The target was the HTH-type transcriptional regulator MT1864/Rv1816-like C-terminal domain-containing protein from Actinomycetes.

Target sequence: MEAELRACKDLVDLVAAAWPSAADRQSQGDHEWSDFDPHVVDAVRADHPDLPPAAIALSLRVWGRMHGPVALEVYGHLRTQTRAPDKVYRAEMADLISSLGLT

Starting minibinder: MMSKKERIKKRIKKKFKDDYSDEELDKIIDKVLDNADDDDEKLKFIDKLLIVYLRFKALFKSKKFRKAYDKLLDSLIDVLKDSGILKDDD

Backbone model:
Amino acid sequence: MEAELRACKDLVDLVAAAWPSAADRQSQGDHEWSDFDPHVVDAVRADHPDLPPAAIALSLRVWGRMHGPVALEVYGHLRTQTRAPDKVYRAEMADLISSLGLT
Amino acid sequence: MMSKKERIKKRIKKKFKDDYSDEELDKIIDKVLDNADDDDEKLKFIDKLLIVYLRFKALFKSKKFRKAYDKLLDSLIDVLKDSGILKDDD
């Protein structure tokens, strides 16, 4: 639990650093503060008062893009589905960087 | 006194000393920072991205997960080179 909270804080720090460019990729304000755990909201707003709730959502999506190909590999799904697993990793990382507006 | 890259490396090593050996931290950090130029904005992003990567890898003790995160790092470096955030070999 505490290790995951530290990871969450570091994720939001990363997203905050990219937010000027990442915000251009956010088309709608569908996300609300009430969508997220209040402890997470309080920590994020204390450290980054200028970030909107969409920044927390983006942080979670960054996590998913990094962990997704790893999980597929560890559970054996990549080796049974593709001869070029490195291309799957690379595609997800390209999309991660693109989603941050850093193309 | 110290270069920006040396300051980043020292801080990250101190931050993660309980999660990784010195040798593993040197290997990971140098693999990324040896490809970085001295652009302040790029270094700021690279610093935070390294921290996030190390946090995620540290969540897992399993050799299978750790090795898969090594592959992730290699792909991330390639993409960062293509995007101009890291220096491209070509």
């Amino acid at each position: 639990m505490e290790a995951e909270l530290r990871a969450c804080k570091d994720l939001v720090d990363l997203v905050a650093a990219a937010w000027p460019s990442a915000a251009d990729r956010q088309s709608q304000g569908d996300h609300e503060w009430s969508d997220f755990d209040p402890h997470v909201v309080d920590a994020v707003r204390a450290d980054h008062p200028d970030l909107p709730p969409a920044a927390i959502a983006l942080s979670l999506r960054v996590w998913g893009r990094m962990h997704g190909p790893v999980a597929l590999e560890v559970y054996g799904h990549l080796r049974t589905q593709t001869r070029a697993p490195d291309k799957v990793y690379r595609a997800e990382m390209a999309d991660l960087i693109s989603s941050l507006g850093l193309t | 006194m110290m270069s920006k890259k040396e300051r980043i490396k020292k801080r990250i090593k101190k931050k993660f000393k309980d999660d990784y050996s010195d040798e593993e931290l040197d290997k990971i950090i140098d693999k990324v920072l040896d490809n970085a130029d001295d652009d302040d904005e790029k270094l700021k992003f690279i610093d935070k991205l390294l921290i996030v990567y190390l946090r995620f890898k540290a969540l897992f003790k399993s050799k299978k997960f750790r090795k898969a995160y090594d592959k992730l790092l290699d792909s991330l470096i390639d993409v960062l080179k293509d995007s101009g955030i890291l220096k491209d070999d070509d």

All structures and binding outcomes here were computed, and none was measured in an experiment.

With Ser75Trp + Ile85Trp in place, predicted binding was weaker than for the starting sequence. Binder position 75, on helix 4, kept its packing against the target's Tyr89 and Arg90 and added Pro69. The loop tryptophan at 85 still touched target Leu102 and gained a hydrogen bond to its backbone. However, the binder's Phe45 lost Ile97 and its Tyr53 lost Met66, so the two large rings may have disturbed the fit. The pair was dropped.

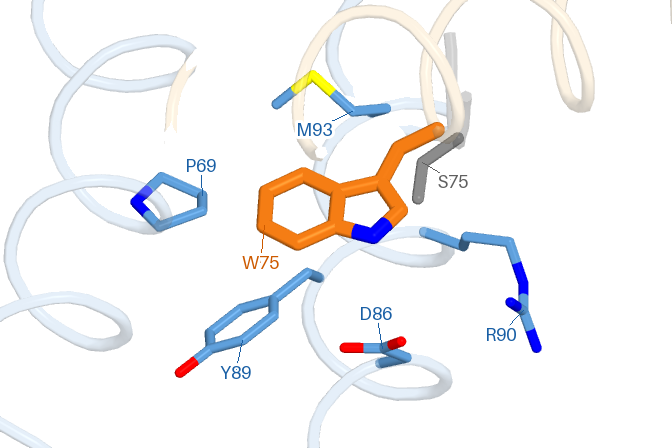
Ser75Trp near target Pro69, Tyr89 and Arg90, with the old side chain gray, the new one orange and target residues blue. Only one of the repeated predictions is pictured each time, with dashes for its possible hydrogen bonds; the discussion ignores those that don't recur across predictions.

Lys71Val + Leu76Phe, both on helix 4, was predicted to be detrimental. Valine kept the lysine's contact with target Tyr89 but could not form its salt bridge to Glu73. Phenylalanine reached beyond Met93 to Met66 and Leu96, while the binder's Tyr53 and Phe56 came off Met66. Either the missing charge or crowding could have been responsible, and the parent sequence stayed.

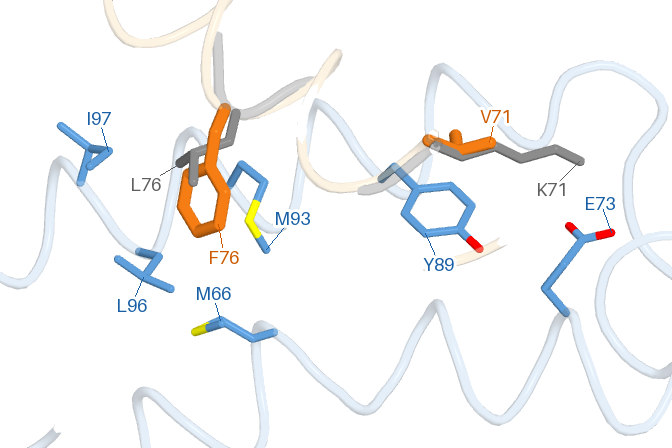
Lys71Val and Leu76Phe with target Met66, Glu73, Tyr89, Met93 and Leu96.

Modelled binding after Lys48Leu + Ala68Met appeared unchanged. On helix 3, leucine retained target Asp13 and Leu14 but let go of Ala17. On helix 4, methionine extended the alanine's Val70 contact to Glu73 and Val74, and the binder's Lys71 found a salt bridge to Asp86. The extra reach brought no net benefit, and neither mutation was kept.

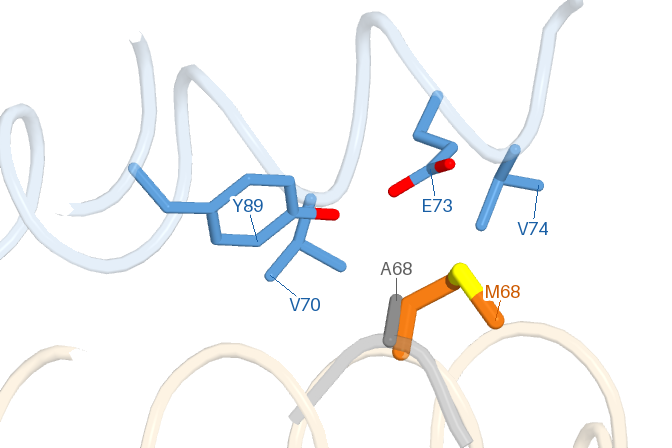
Ala68Met beside target Val70, Glu73 and Val74.

Introduced into the parent sequence, Ile51Ala + Ala68Gln produced a loss in predicted binding. Shortening residue 51 on helix 3 nearly erased its contact with target Asp10. Glutamine covered the same residues as methionine had and hydrogen-bonded to Tyr89, but the binder's Lys71 lost its salt bridge to Glu73. The new hydrogen bond may have been poor compensation for those losses, and the candidate was discarded.

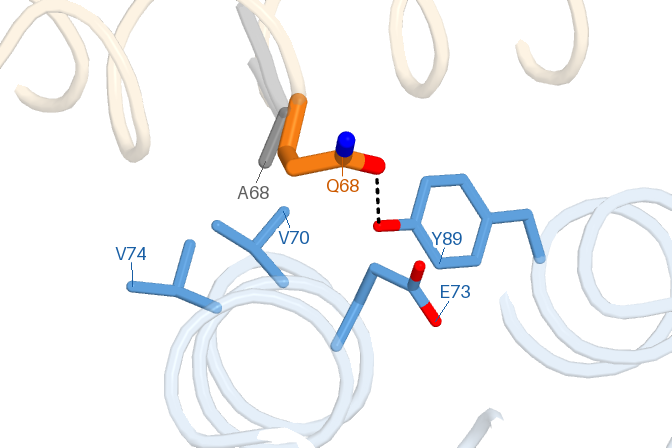
Ala68Gln among target Val70, Glu73, Val74 and Tyr89.

Versus the parent sequence, the Ala68Gly + Ser75Ala variant was predicted to be an equally good binder. Glycine only grazed target Val70 and Tyr89, while alanine packed against Tyr89 and Arg90 as serine had. This suggested that neither the methyl at 68 nor the hydroxyl at 75 was essential. The parent sequence was retained.

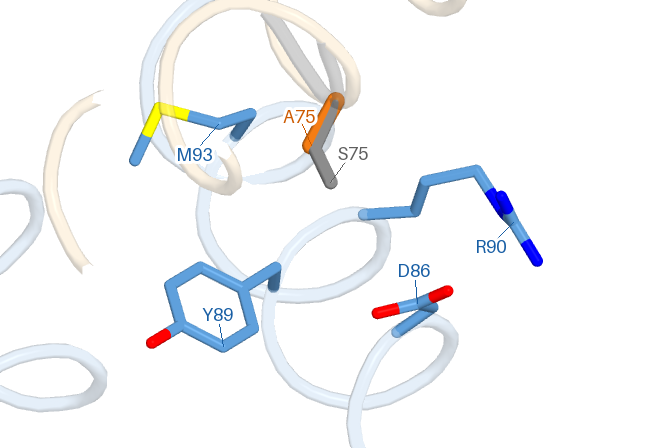
Ser75Ala next to target Tyr89 and Arg90.

Phe45Trp + Leu49Lys, on helix 3, seemed to hurt computed binding. Phe45 had touched the target's Leu14, Ile97, Leu100 and Leu102, whereas tryptophan kept only Leu102 and shifted toward Ala17 and Ala18. Residue 49 left Leu14 for Ile97 and Leu102, which the binder's Leu80 and Ile85 respectively lost. A charge among these greasy side chains was plausibly costly, though the larger ring could also have contributed. Both were dropped.

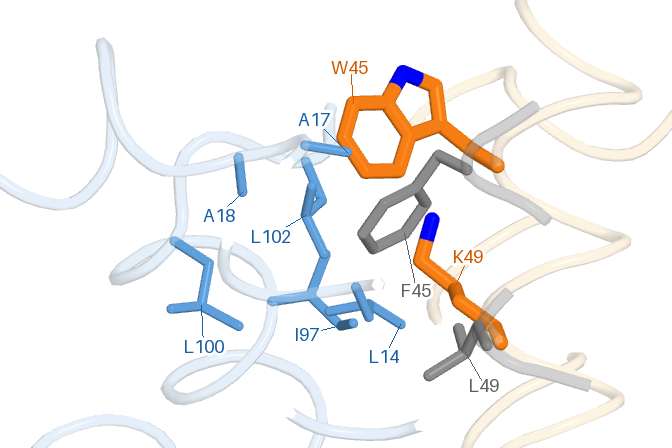
Phe45Trp and Leu49Lys with target Leu14, Ala17, Ala18, Ile97 and Leu102.

With Leu49Tyr + Asp82Ser, modelled binding was weaker than for the parent sequence. Tyrosine held on to target Leu14 and added Met66. Serine, on helix 4, gave up the aspartate's salt bridge to Arg90 and made no lasting contact. Losing that charge pair was one likely cost, and placing a hydroxyl in a nonpolar patch was another. Neither mutation went forward.

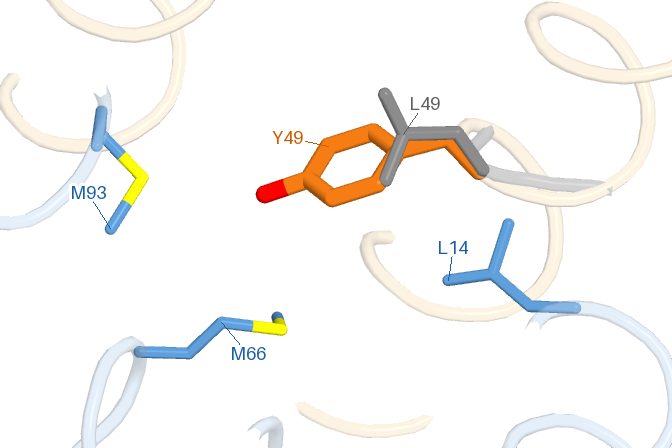
Leu49Tyr near target Leu14 and Met66.

For predicted binding, Val52Phe + Arg55Lys was detrimental. Val52 had sat in the middle of helix 3 against target Asp10, Leu11, Leu14 and Met66. Phenylalanine lost Asp10 and reached Val62 and Trp63, while the binder's Phe56 lost Met66 and Phe45 lost Ile97. Lysine preserved the Asp10 salt bridge and no longer sat near the like-charged Arg6, so crowding at 52 seemed the likelier cause. The parent sequence stayed.

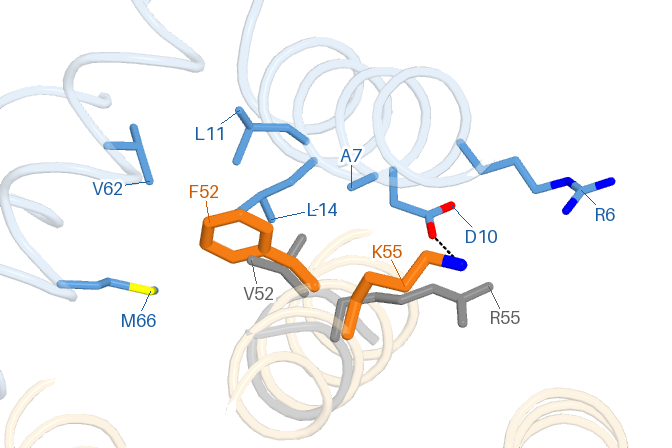
Val52Phe and Arg55Lys with target Arg6, Asp10, Leu11, Leu14, Val62 and Met66.

After Tyr69Arg + Leu76Met, computed binding looked unchanged. Arginine, on helix 4, lost the tyrosine's hydrogen bond to target His67 and its packing on Val70. Methionine kept Met93 and added Met66. Either the tyrosine mattered little or the flexible, nonpolar methionine made up for it. The pair was not adopted.

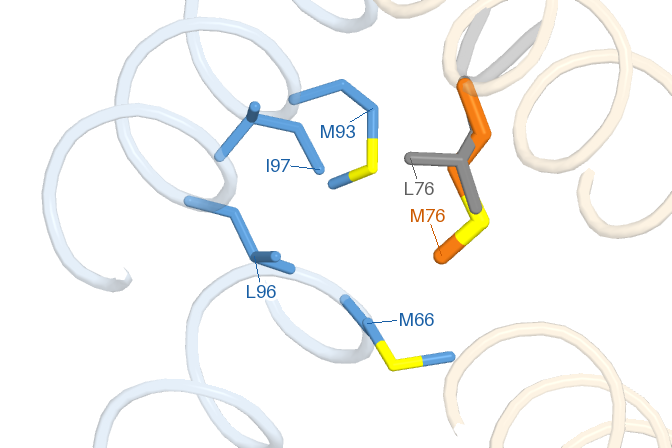
Leu76Met beside target Met66 and Met93.

Putting Phe60Ser + Leu76Lys into the parent sequence produced a large loss in predicted binding. Serine, in the loop between helices 3 and 4, gave up most of the ring's contact with target His67. Lysine still touched Met93 but brought a charge into hydrophobic surroundings. Burying a charge and removing an aromatic cover could both be expensive, and this rejected candidate did not separate them.

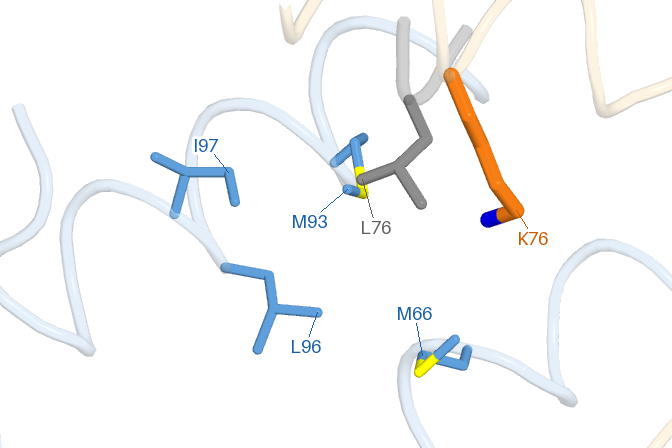
Leu76Lys near target Met66, Met93, Leu96 and Ile97.

Compared with the parent sequence, the Phe45Val + Leu59Met variant was predicted to be the stronger binder. Of the phenylalanine's four target partners, valine kept only Leu102. Methionine, toward the end of helix 3, left Ala3 and just brushed Ala7. Elsewhere, the binder's Lys15 formed a salt bridge to Asp10 and Lys44 packed against Ala17, but both contacts had also appeared in candidates that were no better. Tyr53 lost Met66 here as it had in many weaker candidates, suggesting that contact was dispensable. Less bulk at 45 may have let the helix settle, though the contacts did not clearly explain the gain. This became the parent sequence.

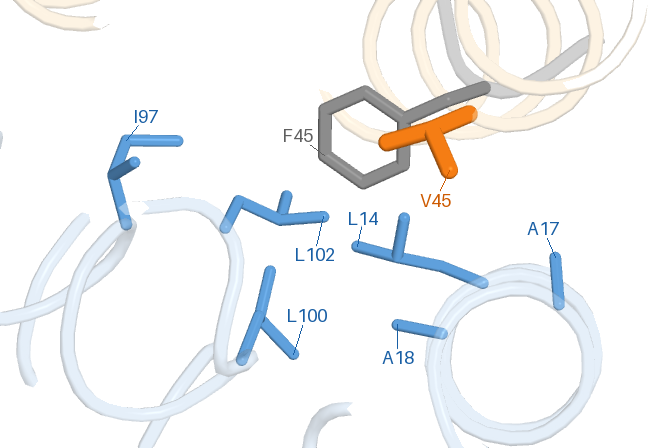
Phe45Val with target Leu14, Ile97, Leu100 and Leu102.

Phe56Leu + Ser83Asn seemed to help modelled binding. Leucine, on helix 3, released target Ala7 and Leu11 but kept Trp63 and Met66, and the binder's Met59 now packed against Trp63 too. Asparagine, on helix 4, only skimmed Ile97, Leu102 and Thr103, as serine had. The smaller residue at 56 perhaps made room for Met59, although neither mutation was tested alone. Both joined the parent sequence.

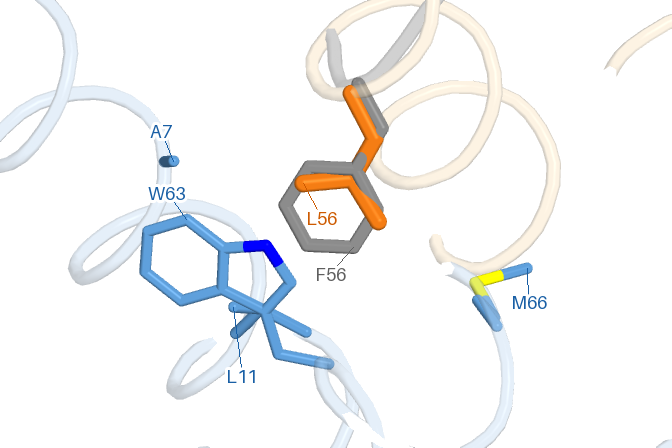
Phe56Leu with target Ala7, Leu11, Trp63 and Met66.

With Ala68Ser + Leu72Phe in place, predicted binding was far weaker than for the updated parent sequence. Serine kept target Val70 and added hydrogen bonds to Glu73 and Tyr89. Leu72, central on helix 4, had fitted among Met66, Val70, Tyr89 and Met93. Its replacement lost Tyr89, and the binder's Leu76 lost a contact with Ile97. The rigid ring may have wedged the helix away, though a polar residue at 68 had also featured in an earlier loss. The pair was rejected.

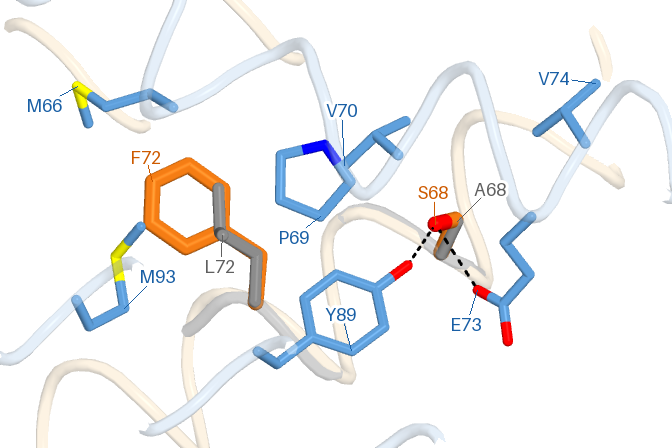
Ala68Ser and Leu72Phe among target Met66, Val70, Glu73, Tyr89 and Met93.

Arg55Gln + Ser75Ala was computed to be neutral for binding. Glutamine traded the salt bridge to target Asp10 for a hydrogen bond and removed the positive charge beside Arg6, effects that may have cancelled. Alanine again preserved the packing on Tyr89 and Arg90. The parent sequence stayed.

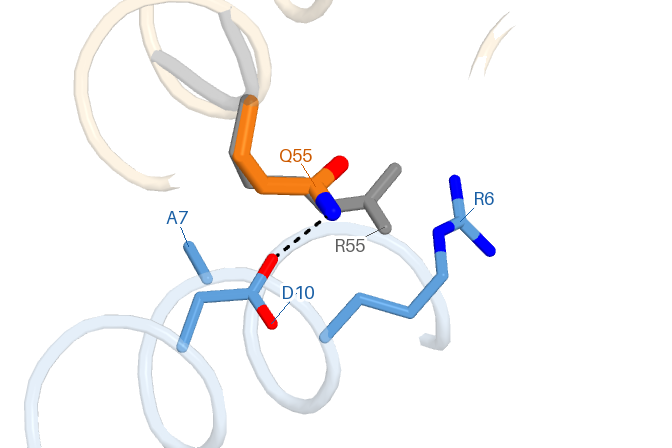
Arg55Gln beside target Arg6, Ala7 and Asp10.

Predicted binding after Lys15Arg + Arg55Gln was apparently unchanged. Arginine, on helix 1, maintained the lysine's salt bridge to target Asp10 but came close to Arg6. Glutamine packed against Arg6, Ala7 and Asp10 without a hydrogen bond. The repulsion had seemingly just moved between binder positions, and neither mutation was kept.

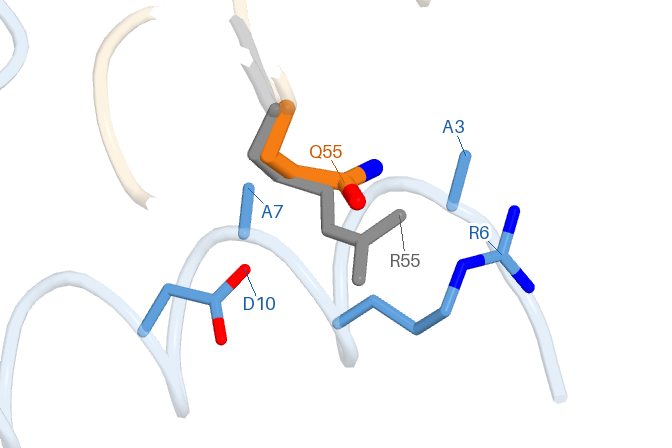
Arg55Gln with target Ala3, Arg6, Ala7 and Asp10.

Added to the parent sequence, Arg55Gln + Ala58Ser produced no net change in modelled binding. Residue 58, on helix 3, had no stable target contact before or after. Glutamine again rested against Arg6, Ala7 and Asp10, supporting the idea that position 55 did not need a charge. The candidate was set aside.

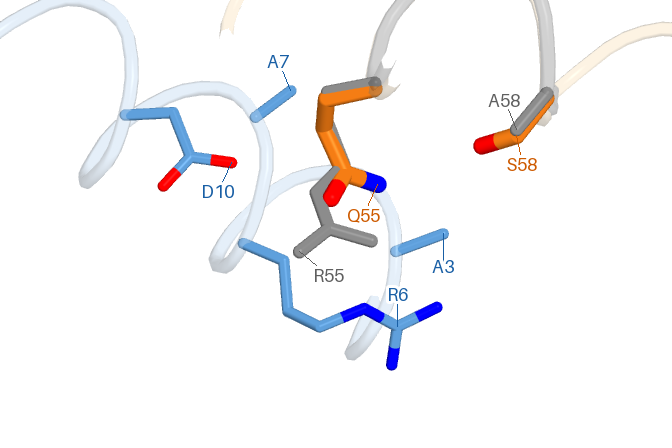
Arg55Gln and Ala58Ser near target Arg6, Ala7 and Asp10.

Against the parent sequence, the Leu49Ile + Ser75Thr variant was expected to bind about equally well. Isoleucine kept target Leu14, and threonine added Met93 to the serine's Tyr89 and Arg90 contacts. The binder's Asn83 gained packing on Ile97, while Lys71 lost some on Glu73. These conservative swaps appeared to be tolerated but were not adopted.

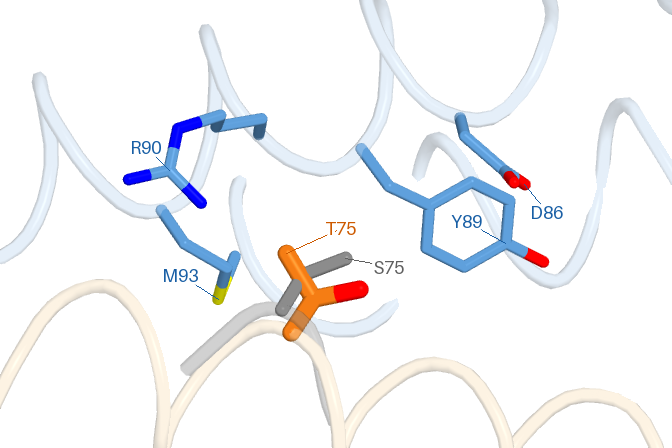
Ser75Thr beside target Tyr89, Arg90 and Met93.

The best design overall carried Phe45Val + Phe56Leu + Leu59Met + Ser83Asn. Its predicted binding was far better than that of the starting sequence, and its interface was modelled with confidence.

Final sequence: MMSKKERIKKRIKKKFKDDYSDEELDKIIDKVLDNADDDDEKLKVIDKLLIVYLRLKAMFKSKKFRKAYDKLLDSLIDVLKDNGILKDDD

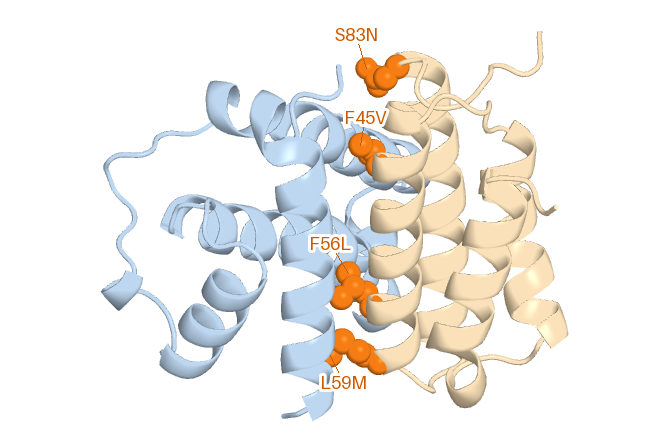
The whole final complex, with the target pale blue, the binder pale orange and side chains that differ from the start as orange spheres.

For this target, the predictions favored moderately sized, nonpolar side chains on binder helices 3 and 4, although paired mutations left individual effects uncertain. On helix 3, that meant Val45 against target Leu102, leucine or isoleucine at 49 against Leu14, Val52 against Leu11, Leu14 and Met66, and Leu56 and Met59 against Trp63. On helix 4, Leu72, Leu76, Val79 and Leu80 together covered the target's Met66, Val70, Met93 and Ile97, with methionine tolerated at 76. The binder's Phe60 and Phe65 lay against His67.

Around that core, the favored design paired binder Lys15 and Arg55 with target Asp10, Lys71 with Glu73, and Asp78 and Asp82 with Arg90. Glutamine served equally well at 55, and serine, alanine or threonine suited 75. The changes to avoid, going by the weaker predictions, were bulkier aromatics at 45, 49, 52, 72, 75, 76 or 85, lysine at 49 or 76, polar residues at 68, trimming Ile51 or Phe60, and removing the charge at 71 or 82. Extra contacts often came with no predicted benefit, while both gains included replacing a phenylalanine with a smaller aliphatic residue.